# Mutations in a minibinder designed against a bacterial cupin domain-containing protein

The target was a cupin domain-containing protein from bacteria.

Target sequence: MILGTPDTIPGEQDSESHGGKGEYFVRTLLDKVPGSAFKYVRDLTLYPGSSIGEHLHSGDEEIYFIISGTGVMVVDGEECVVGPGSAILTQSGSRHGLRNEGAEDLRIFVACAKIAS

Starting minibinder sequence: MAAEEFLGSFRFEYRAADGNLVDVKIRIWESEEDGRRTVVGDIERTEDGRTTYYRMVLEFEDGRLVRLESSVPSESLEEVARALLERAERFRSI

Predicted starting complex, target first:
């Protein structure tokens, strides 16, 4: 069993991800597990008014799953409002970003996987 | 793809040995060219209303750190390099 739990894994507060606005909290629950296709698994809270700037995924793909709150997801310039229970896949070669334009915390599950060649 | 990209920023505070509160802000940039990845930290250190600027450059080949260049004082070099490396990895993909 390979287990990451918030009971033993602290998070960090970072800012201006990829040129976005404001601050967010991130806890990396699984990271660089040997032999795994997953690069990481994270629990991320994007505070009101904050954003993750648009950036390219290359050689990997990533899921954002919305746990709570509402956001504006951007993939390759196309915007969509997303809320709890939504899953957004950004495939290798695509750009994505996420904005919290609301008044509540936007909490997401993040999983990123390598693309086998 | 030699374009330099801003990855993000972080800040922290610590209390110096003389009891003064020190505020540090680091902005992180990345570029990649010919299989070599470069991470740059622009560092602002503020103590008693005075701001000092430092720069740190980390260069990687095949995922391994091969060069470190810095204006950060030697007594802080290792701690700043570790913080920059950890944050650069987290910022790269999100």
């Amino acid at each position: 069993m390979i287990l990451g739990t918030p009971d033993t894994i602290p998070g960090e507060q970072d800012s201006e991800s990829h040129g976005g606005k404001g601050e967010y909290f991130v806890r990396t629950l699984l990271d660089k597990v040997p032999g795994s296709a997953f690069k990481y698994v994270r629990d991320l809270t994007l505070y009101p008014g904050s954003s993750i700037g648009e950036h390219l995924h290359s050689g990997d793909e990533e899921i954002y799953f919305i746990i709570s709150g509402t956001g504006v997801m951007v993939v390759d310039g196309e915007e969509c409002v997303v809320g709890p229970g939504s899953a957004i896949l950004t495939q290798s070669g695509s750009r994505h970003g996420l904005r919290n334009e609301g008044a509540e915390d936007l909490r997401i599950f993040v999983a990123c996987a390598k693309i086998a060649s | 793809m030699a374009a330099e990209e801003f990855l993000g920023s972080f800040r922290f505070e610590y209390r110096a040995a003389d009891g003064n509160l020190v505020d540090v802000k680091i902005r992180i940039w990345e570029s990649e060219e010919d299989g070599r990845r470069t991470v740059v930290g622009d560092i602002e250190r503020t103590e008693d209303g005075r701001t000092t600027y430092y720069r740190m450059v980390l260069e990687f080949e095949d995922g391994r750190l091969v060069r470190l260049e810095s204006s950060v004082p030697s007594e802080s070099l290792e701690e700043v390099a570790r913080a920059l490396l950890e944050r650069a990895e987290r910022f790269r993909s999100i």

Nothing was measured in the laboratory, and every structure and outcome below is a computed prediction.

## Candidate 1: F10L

F10L, when placed in the starting design, shifted predicted binding very unfavorably and was discarded. Binder F10, in the first strand, had only grazed target Q13 and D14, and the mutant could not be placed reliably on the target. Such light contacts did not explain the loss, although the aromatic ring may have supported the binder's own fold.

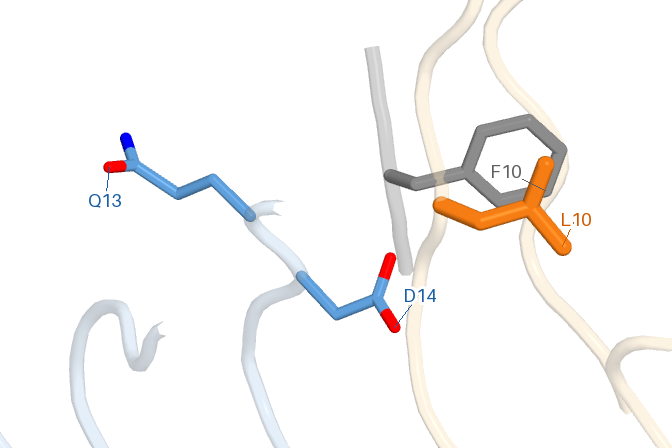
F10L is shown near target Q13 and D14, with the old side chain gray, the new one orange and target residues blue. Only one of the repeated predictions is pictured each time, with dashes for its possible hydrogen bonds; some don't hold up in repeat predictions, and the text doesn't count them.

## Candidate 2: G8D, R87T and I94D

With G8D, R87T and I94D introduced, binding was predicted to weaken greatly, and the starting design remained the current lead. Binder R87, in the helix, had formed salt bridges with target E12 and D14, while the C-terminal I94 had rested against target Y24, L44 and I52. Binder G8 had lightly touched target S15 through H18. No dependable complex emerged, and lost charge pairing, a carboxylate in a hydrophobic site or crowding at position 8 could each have contributed.

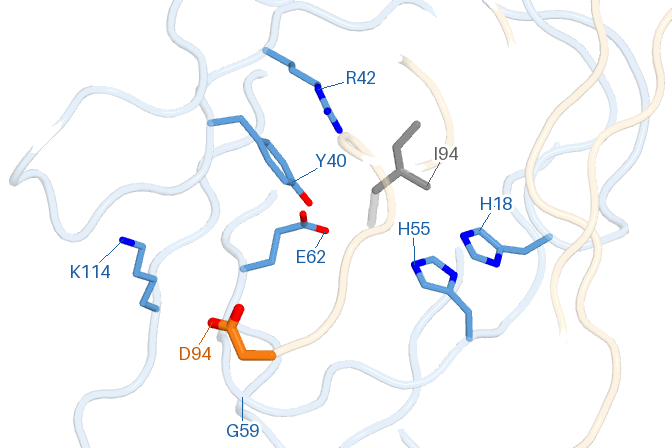
I94D is overlaid on the earlier design's pose, near target H18, Y40, R42, H55 and E62.

## Candidate 3: R27E

The R27E variant was predicted to bind far less avidly than the current lead and was dropped. Binder R27, in the second strand, had made marginal contact with target E16. The mutant's binding mode was unresolved, but reversing the charge plausibly created repulsion with that glutamate.

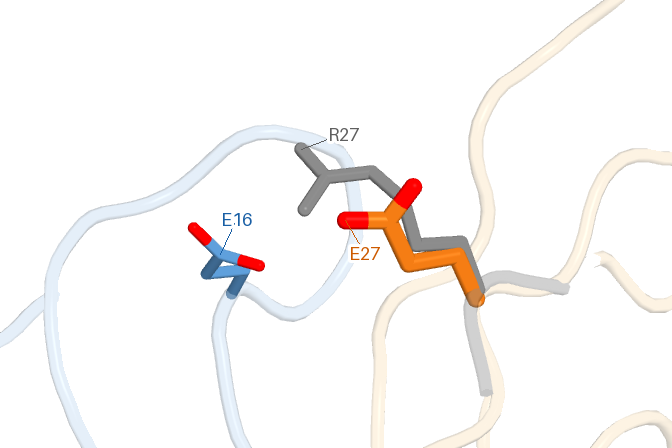
R27E is shown with target E16.

## Candidate 4: R87V and I94T

In the predictions, R87V with I94T appeared to compromise binding severely, and neither was kept. Valine could not replace the binder's salt bridges to target E12 and D14, and threonine offered less hydrophobic surface to target Y24, L44 and I52. With no reliable pose and both positions changed, the two effects could not be separated.

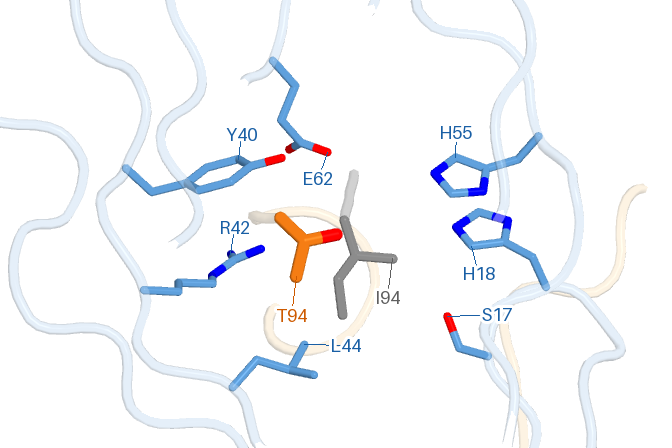
I94T is superimposed on the earlier design's pose, near target Y40, R42, L44 and H55.

## Candidate 5: E5D, L7I and R87S

Predicted affinity after E5D, L7I and R87S stood below that of the current lead, which was retained. Binder E5 had hydrogen-bonded to target H18, and binder L7 had paired with the same residue backbone to backbone. The mutant's placement was uncertain. Aspartate's shorter reach or isoleucine's branching may have disturbed these bonds, while serine removed the positive charge facing target E12 and D14.

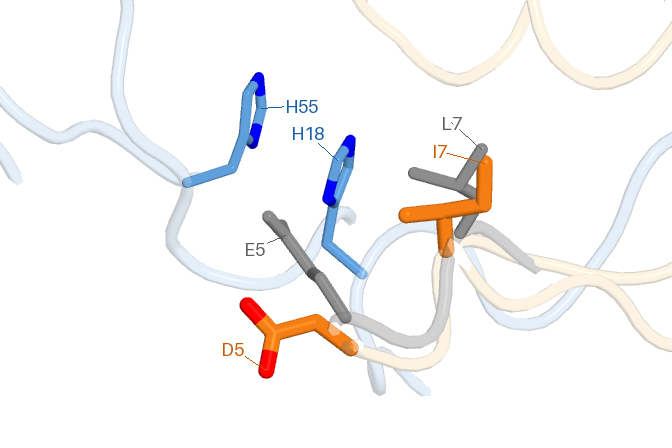
L7I and E5D are shown with target H18 and H55.

## Candidate 6: G8Y and S9N

G8Y and S9N, when placed in the current lead, shifted modelled binding sharply for the worse and were rejected. Binder S9 had made a main-chain hydrogen bond with target S15 and another hydrogen bond with target E16. No well-defined complex was obtained. Larger side chains at either position may have kept the binder's first strand from lying against this stretch of the target.

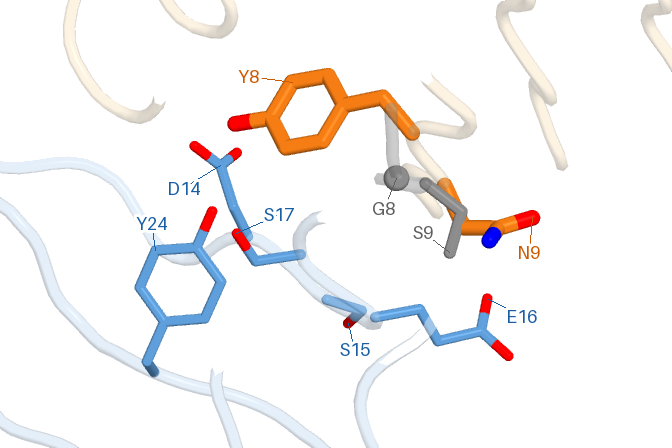
S9N and G8Y are overlaid on the earlier design's pose, beside target D14 through S17 and Y24.

## Candidate 7: R87K

When R87K was introduced, binding was predicted to improve, and this candidate became the current lead. Binder K87 kept both salt bridges to target E12 and D14, although arginine's packing against E12 disappeared. Elsewhere, binder R92 gained a backbone hydrogen bond to target H18, and binder F91 stopped packing against target S17. Lysine may have satisfied the acidic pair while letting the helix settle differently.

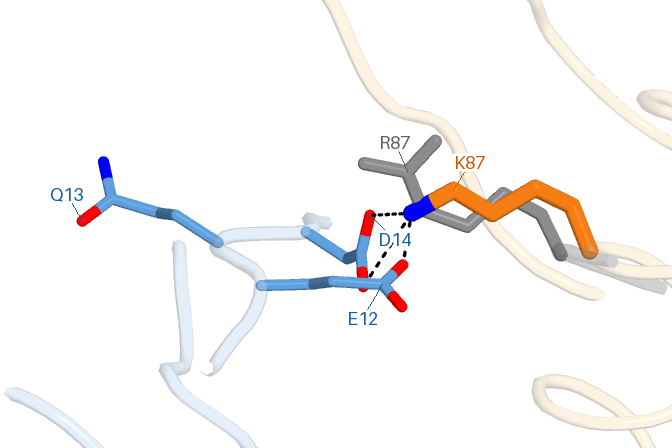
R87K is shown with target E12, Q13 and D14.

## Candidate 8: R55L

The R55L variant was expected to bind more avidly than the current lead and replaced it. Binder position 55, in the fourth strand, had no persistent target contact with either side chain. Binder S93 gained a hydrogen bond to target Y40, while binder R27 lost a salt bridge to target E16. The benefit was presumably indirect, and the contacts did not establish its cause.

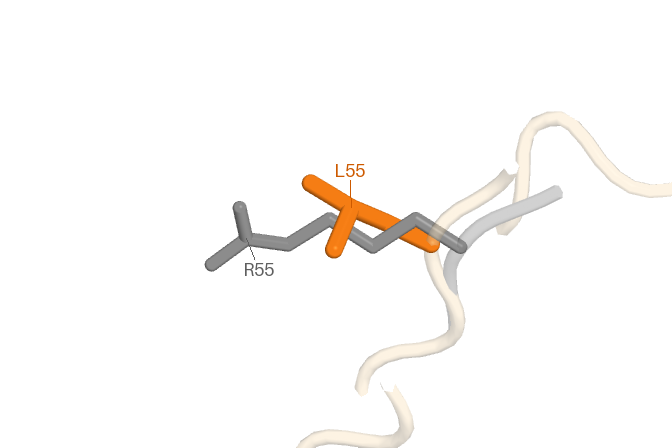
R55L is shown with no target residue near enough to be drawn.

## Candidate 9: G8K

G8K appeared, in the modelling, to compromise binding severely and was discarded. Binder G8 had only brushed target S15 through H18, yet lysine left the binder without a settled position on the target. Because the glycine lay between two residues that paired with the target's backbone, its value may have been the room it left for close approach.

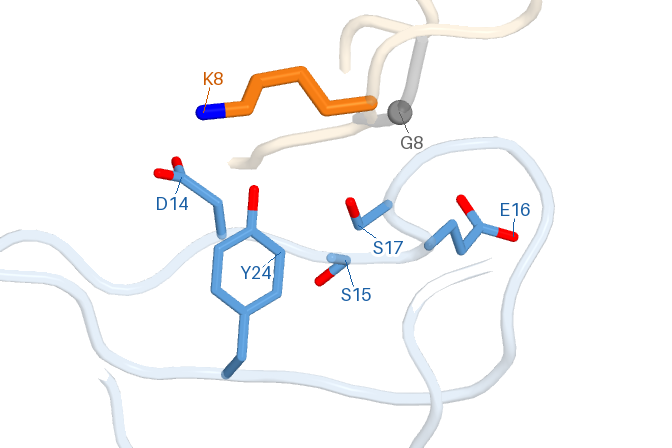
G8K is laid over the earlier design's pose, beside target D14 through S17 and Y24.

## Candidate 10: G8Y, S9N and R92T

Computed affinity after G8Y, S9N and R92T stood far below that of the current lead, so none was adopted. Binder R92, in the helix, had bonded to target H18 through its backbone, and the mutant gave no trustworthy pose. The two strand mutations had already been unfavorable together, so the result said little about threonine at position 92.

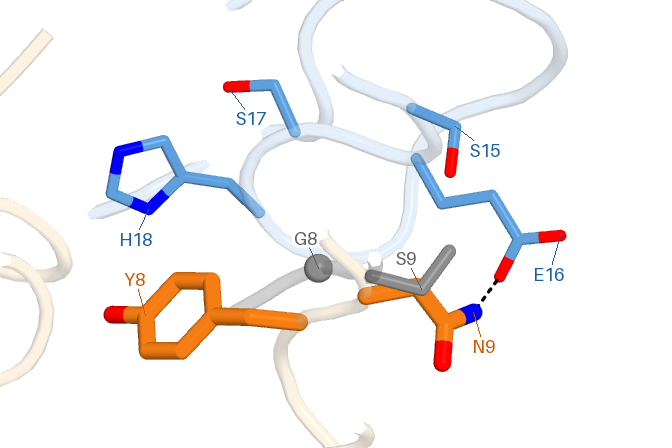
G8Y and S9N are shown with target S15, E16, S17 and H18.

## Candidate 11: F6V, S9E and R27L

F6V, S9E and R27L, when placed in the current lead, moved predicted binding strongly downward and were set aside. Binder F6 had lain against target E16 and G19, and binder S9 had hydrogen-bonded to target S15 and E16, whereas binder R27 no longer made a lasting contact. The complex was poorly defined. Valine may have covered too little surface, and the new glutamate may have repelled target E16.

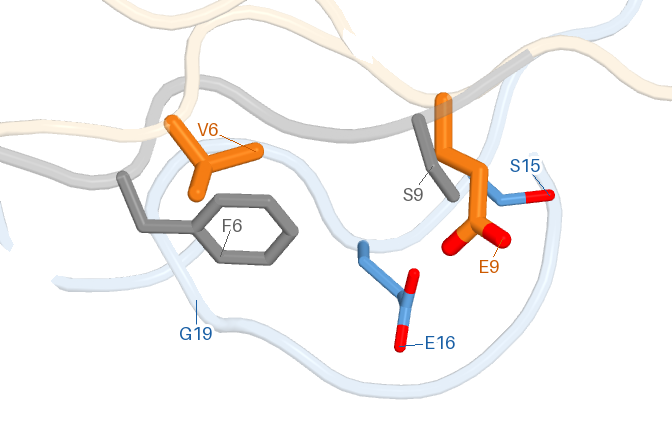
S9E and F6V are superimposed on the earlier design's pose, near target S15, E16 and G19.

## Candidate 12: F91Y

With F91Y introduced, binding was predicted to weaken, and the current lead was unchanged. Binder Y91, in the helix, preserved phenylalanine's packing on target D14 and backbone bond to target H18, and added a hydrogen bond to D14. New bonds also linked binder E5 to target H18 and the backbone of binder R90 to target R42. These gains did not explain the decline, though partly burying a hydroxyl may have carried a cost.

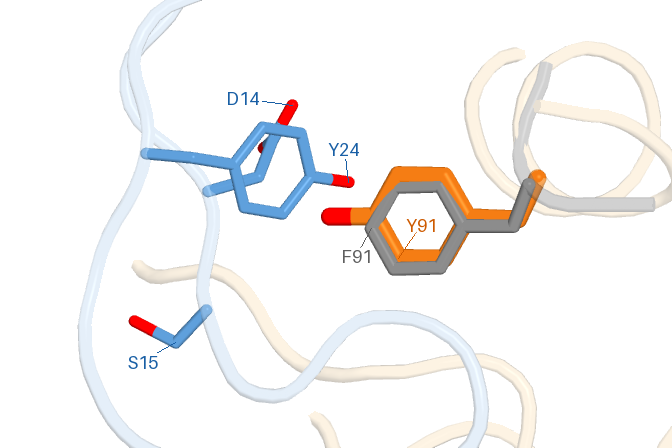
F91Y is shown with target D14, S15 and Y24.

## Candidate 13: G8I, R90N and F91H

The variant carrying G8I, R90N and F91H was predicted to bind much less avidly than the current lead and was not pursued. Asparagine could not reproduce the salt bridge from binder R90 to target E12, and histidine put a more polar ring where binder F91 had met target D14. No reliable arrangement was found, and replacing binder G8 might alone have been enough.

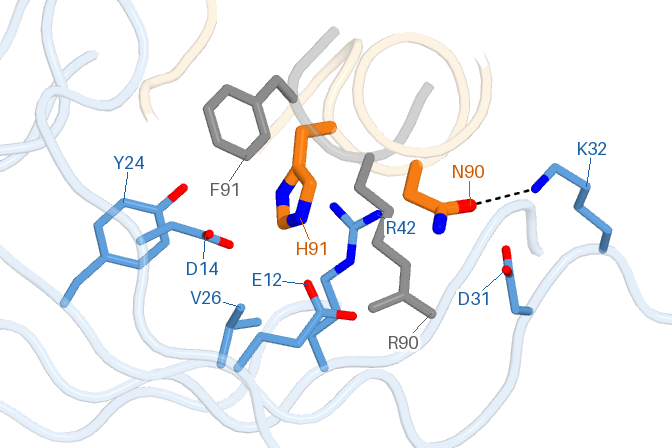
F91H and R90N are shown near target E12, D14, Y24, V26 and R42.

## Candidate 14: G8A

By prediction, G8A appeared to impair binding greatly, and glycine was retained. One added methyl group beside target S15 through H18 sufficed to leave the binding mode undetermined. Like the lysine result, this suggested that binder position 8 had no room for a side chain or needed glycine's backbone flexibility.

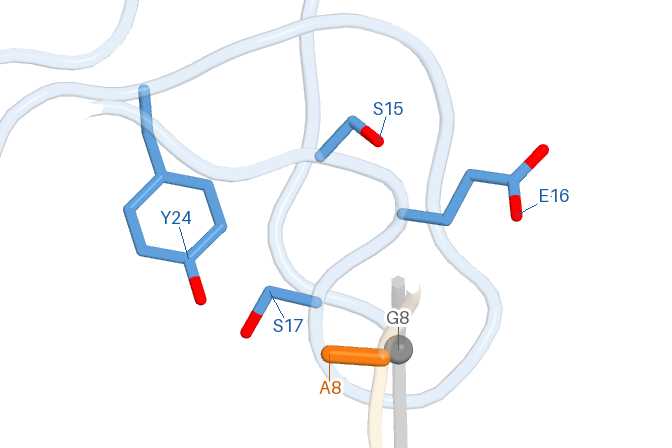
G8A is shown with target S15, E16, S17 and Y24.

## Candidate 15: F10Y and I94Q

Predicted affinity after F10Y and I94Q fell far below that of the current lead, and both were dropped. Binder Y10 made only glancing contact with target Q13 and D14. Binder Q94 kept the backbone hydrogen bonds to target Y40, H55, Y64 and H96 and added a bond to R42, but lost the packing on Y24, L44 and I52. Binder S93 also lost its hydrogen bonds to target Y40. Forfeited hydrophobic contact was a plausible cause, although F10Y could not be excluded.

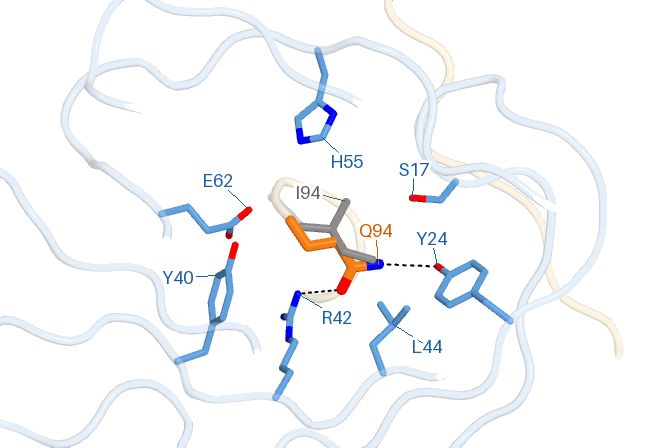
I94Q is shown among target Y24, Y40, R42, L44 and H55.

## Candidate 16: K87A and R90Q

K87A and R90Q, when placed in the current lead, shifted computed binding very unfavorably and were rejected. Binder K87 had formed salt bridges with target E12 and D14, and binder R90 with E12. The mutant had no dependable pose, probably because neutralizing both left this acidic patch without its charged partners on the helix.

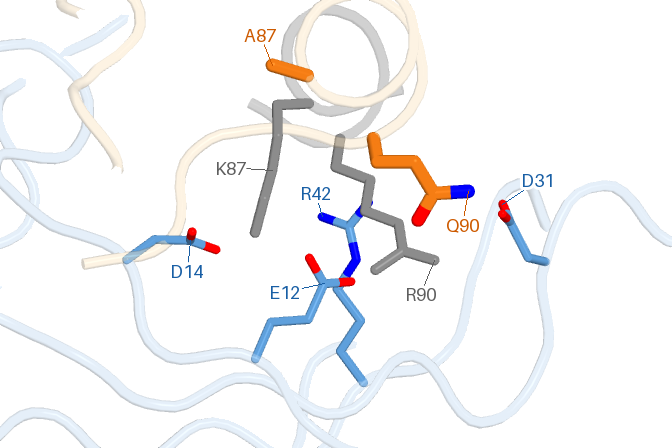
R90Q and K87A are overlaid on the earlier design's pose, near target E12, D14, D31 and R42.

## Candidate 17: E4L, F6Y and F10W

When E4L, F6Y and F10W were introduced, binding was predicted to improve, and all three entered the current lead. Binder Y6 maintained the packing on target E16 and G19 and added a hydrogen bond to E16, presumably through its hydroxyl. Binder W10 skimmed target Q13 and D14, and loop position 4 still had no persistent contact. Elsewhere, binder E89 gained a salt bridge to target K32, binder R90 a backbone bond to target R42, and binder I94 packing on target H55. No single mutation could be credited.

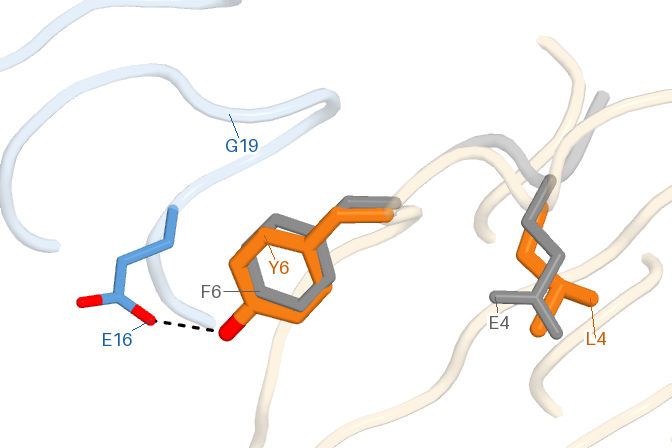
F6Y and E4L are shown with target E16 and G19.

## Candidate 18: R90K and S93T

The R90K and S93T variant was expected to bind more avidly than the current lead and succeeded it. Binder K90 retained the salt bridge to target E12 and the backbone bond to R42, but not arginine's salt bridge to D31. Binder T93, in the terminal loop, kept the hydrogen bonds to target Y40 and R42 and packed on H57 instead of Y40. Binder I94 lost its packing on target H55 and a backbone bond to H57. Threonine's extra methyl may have improved the fit, but the mutations were not tested separately.

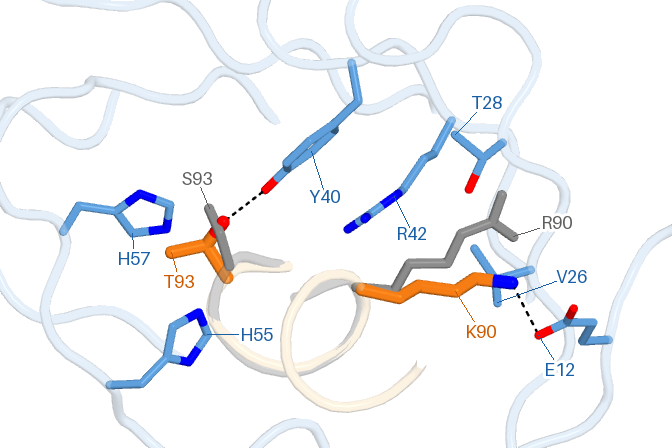
S93T and R90K are shown near target E12, Y40, R42, H55 and H57.

## Candidate 19: I94K

In the predictions, I94K appeared to compromise binding severely and was discarded. Binder I94 had packed on target Y24 and L44 while its backbone bonded to target Y40, H55, Y64 and H96. Lysine yielded no reliable complex, suggesting that this site preferred a nonpolar side chain, in keeping with the aspartate, threonine and glutamine candidates.

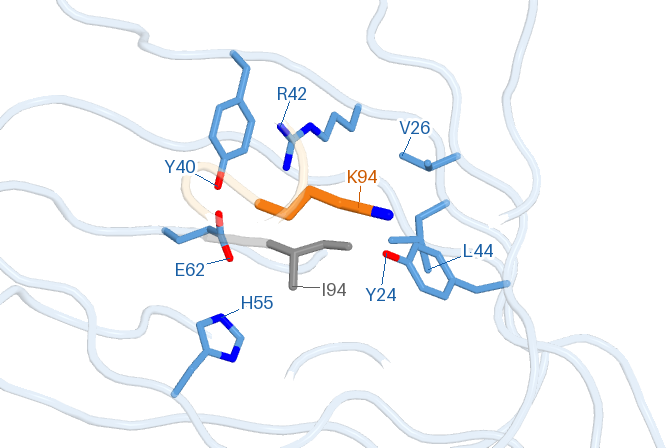
I94K is laid over the earlier design's pose, among target Y24, Y40, R42, L44 and H55.

## Final design and the target's preferences

Candidate 18 was the best design overall, carrying E4L, F6Y, F10W, R55L, R87K, R90K and S93T. Its interface was modelled with confidence, and it was predicted to bind far better than the starting design.

Final minibinder sequence: MAALEYLGSWRFEYRAADGNLVDVKIRIWESEEDGRRTVVGDIERTEDGRTTYYLMVLEFEDGRLVRLESSVPSESLEEVARALLEKAEKFRTI

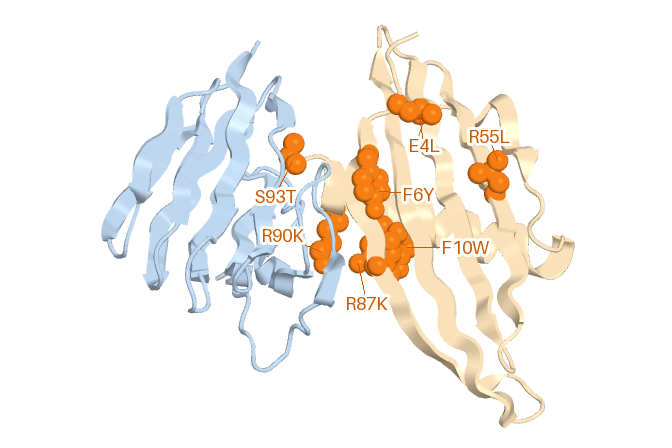
The whole final complex is shown with the target pale blue, the binder pale orange and side chains that differ from the start as orange spheres.

The predictions favored a first strand lying close along target S15 through H18, held by backbone bonds from binder L7 and S9. Glycine belonged between them, since even alanine was strongly disfavored. The leads all kept serine at position 9 and aromatic residues at 6 and 10, with tyrosine at 6 able to hydrogen-bond to target E16.

On the binder's helix, the predictions favored positive charges at 87 and 90 facing target E12 and D14, with lysine preferred to arginine at 87. Binder E89 paired with target K32, and phenylalanine was preferred to tyrosine at 91. At the C terminus, they favored a small hydroxyl-bearing residue at 93 beside target Y40, followed by isoleucine against target Y24 and L44. Away from the interface, leucine was preferred to arginine at binder position 55.

The changes to avoid, by these predictions, were any side chain at binder position 8, leucine at 10, glutamate at 27, neutralizing the helix's positive pair, and polar or charged residues at 94.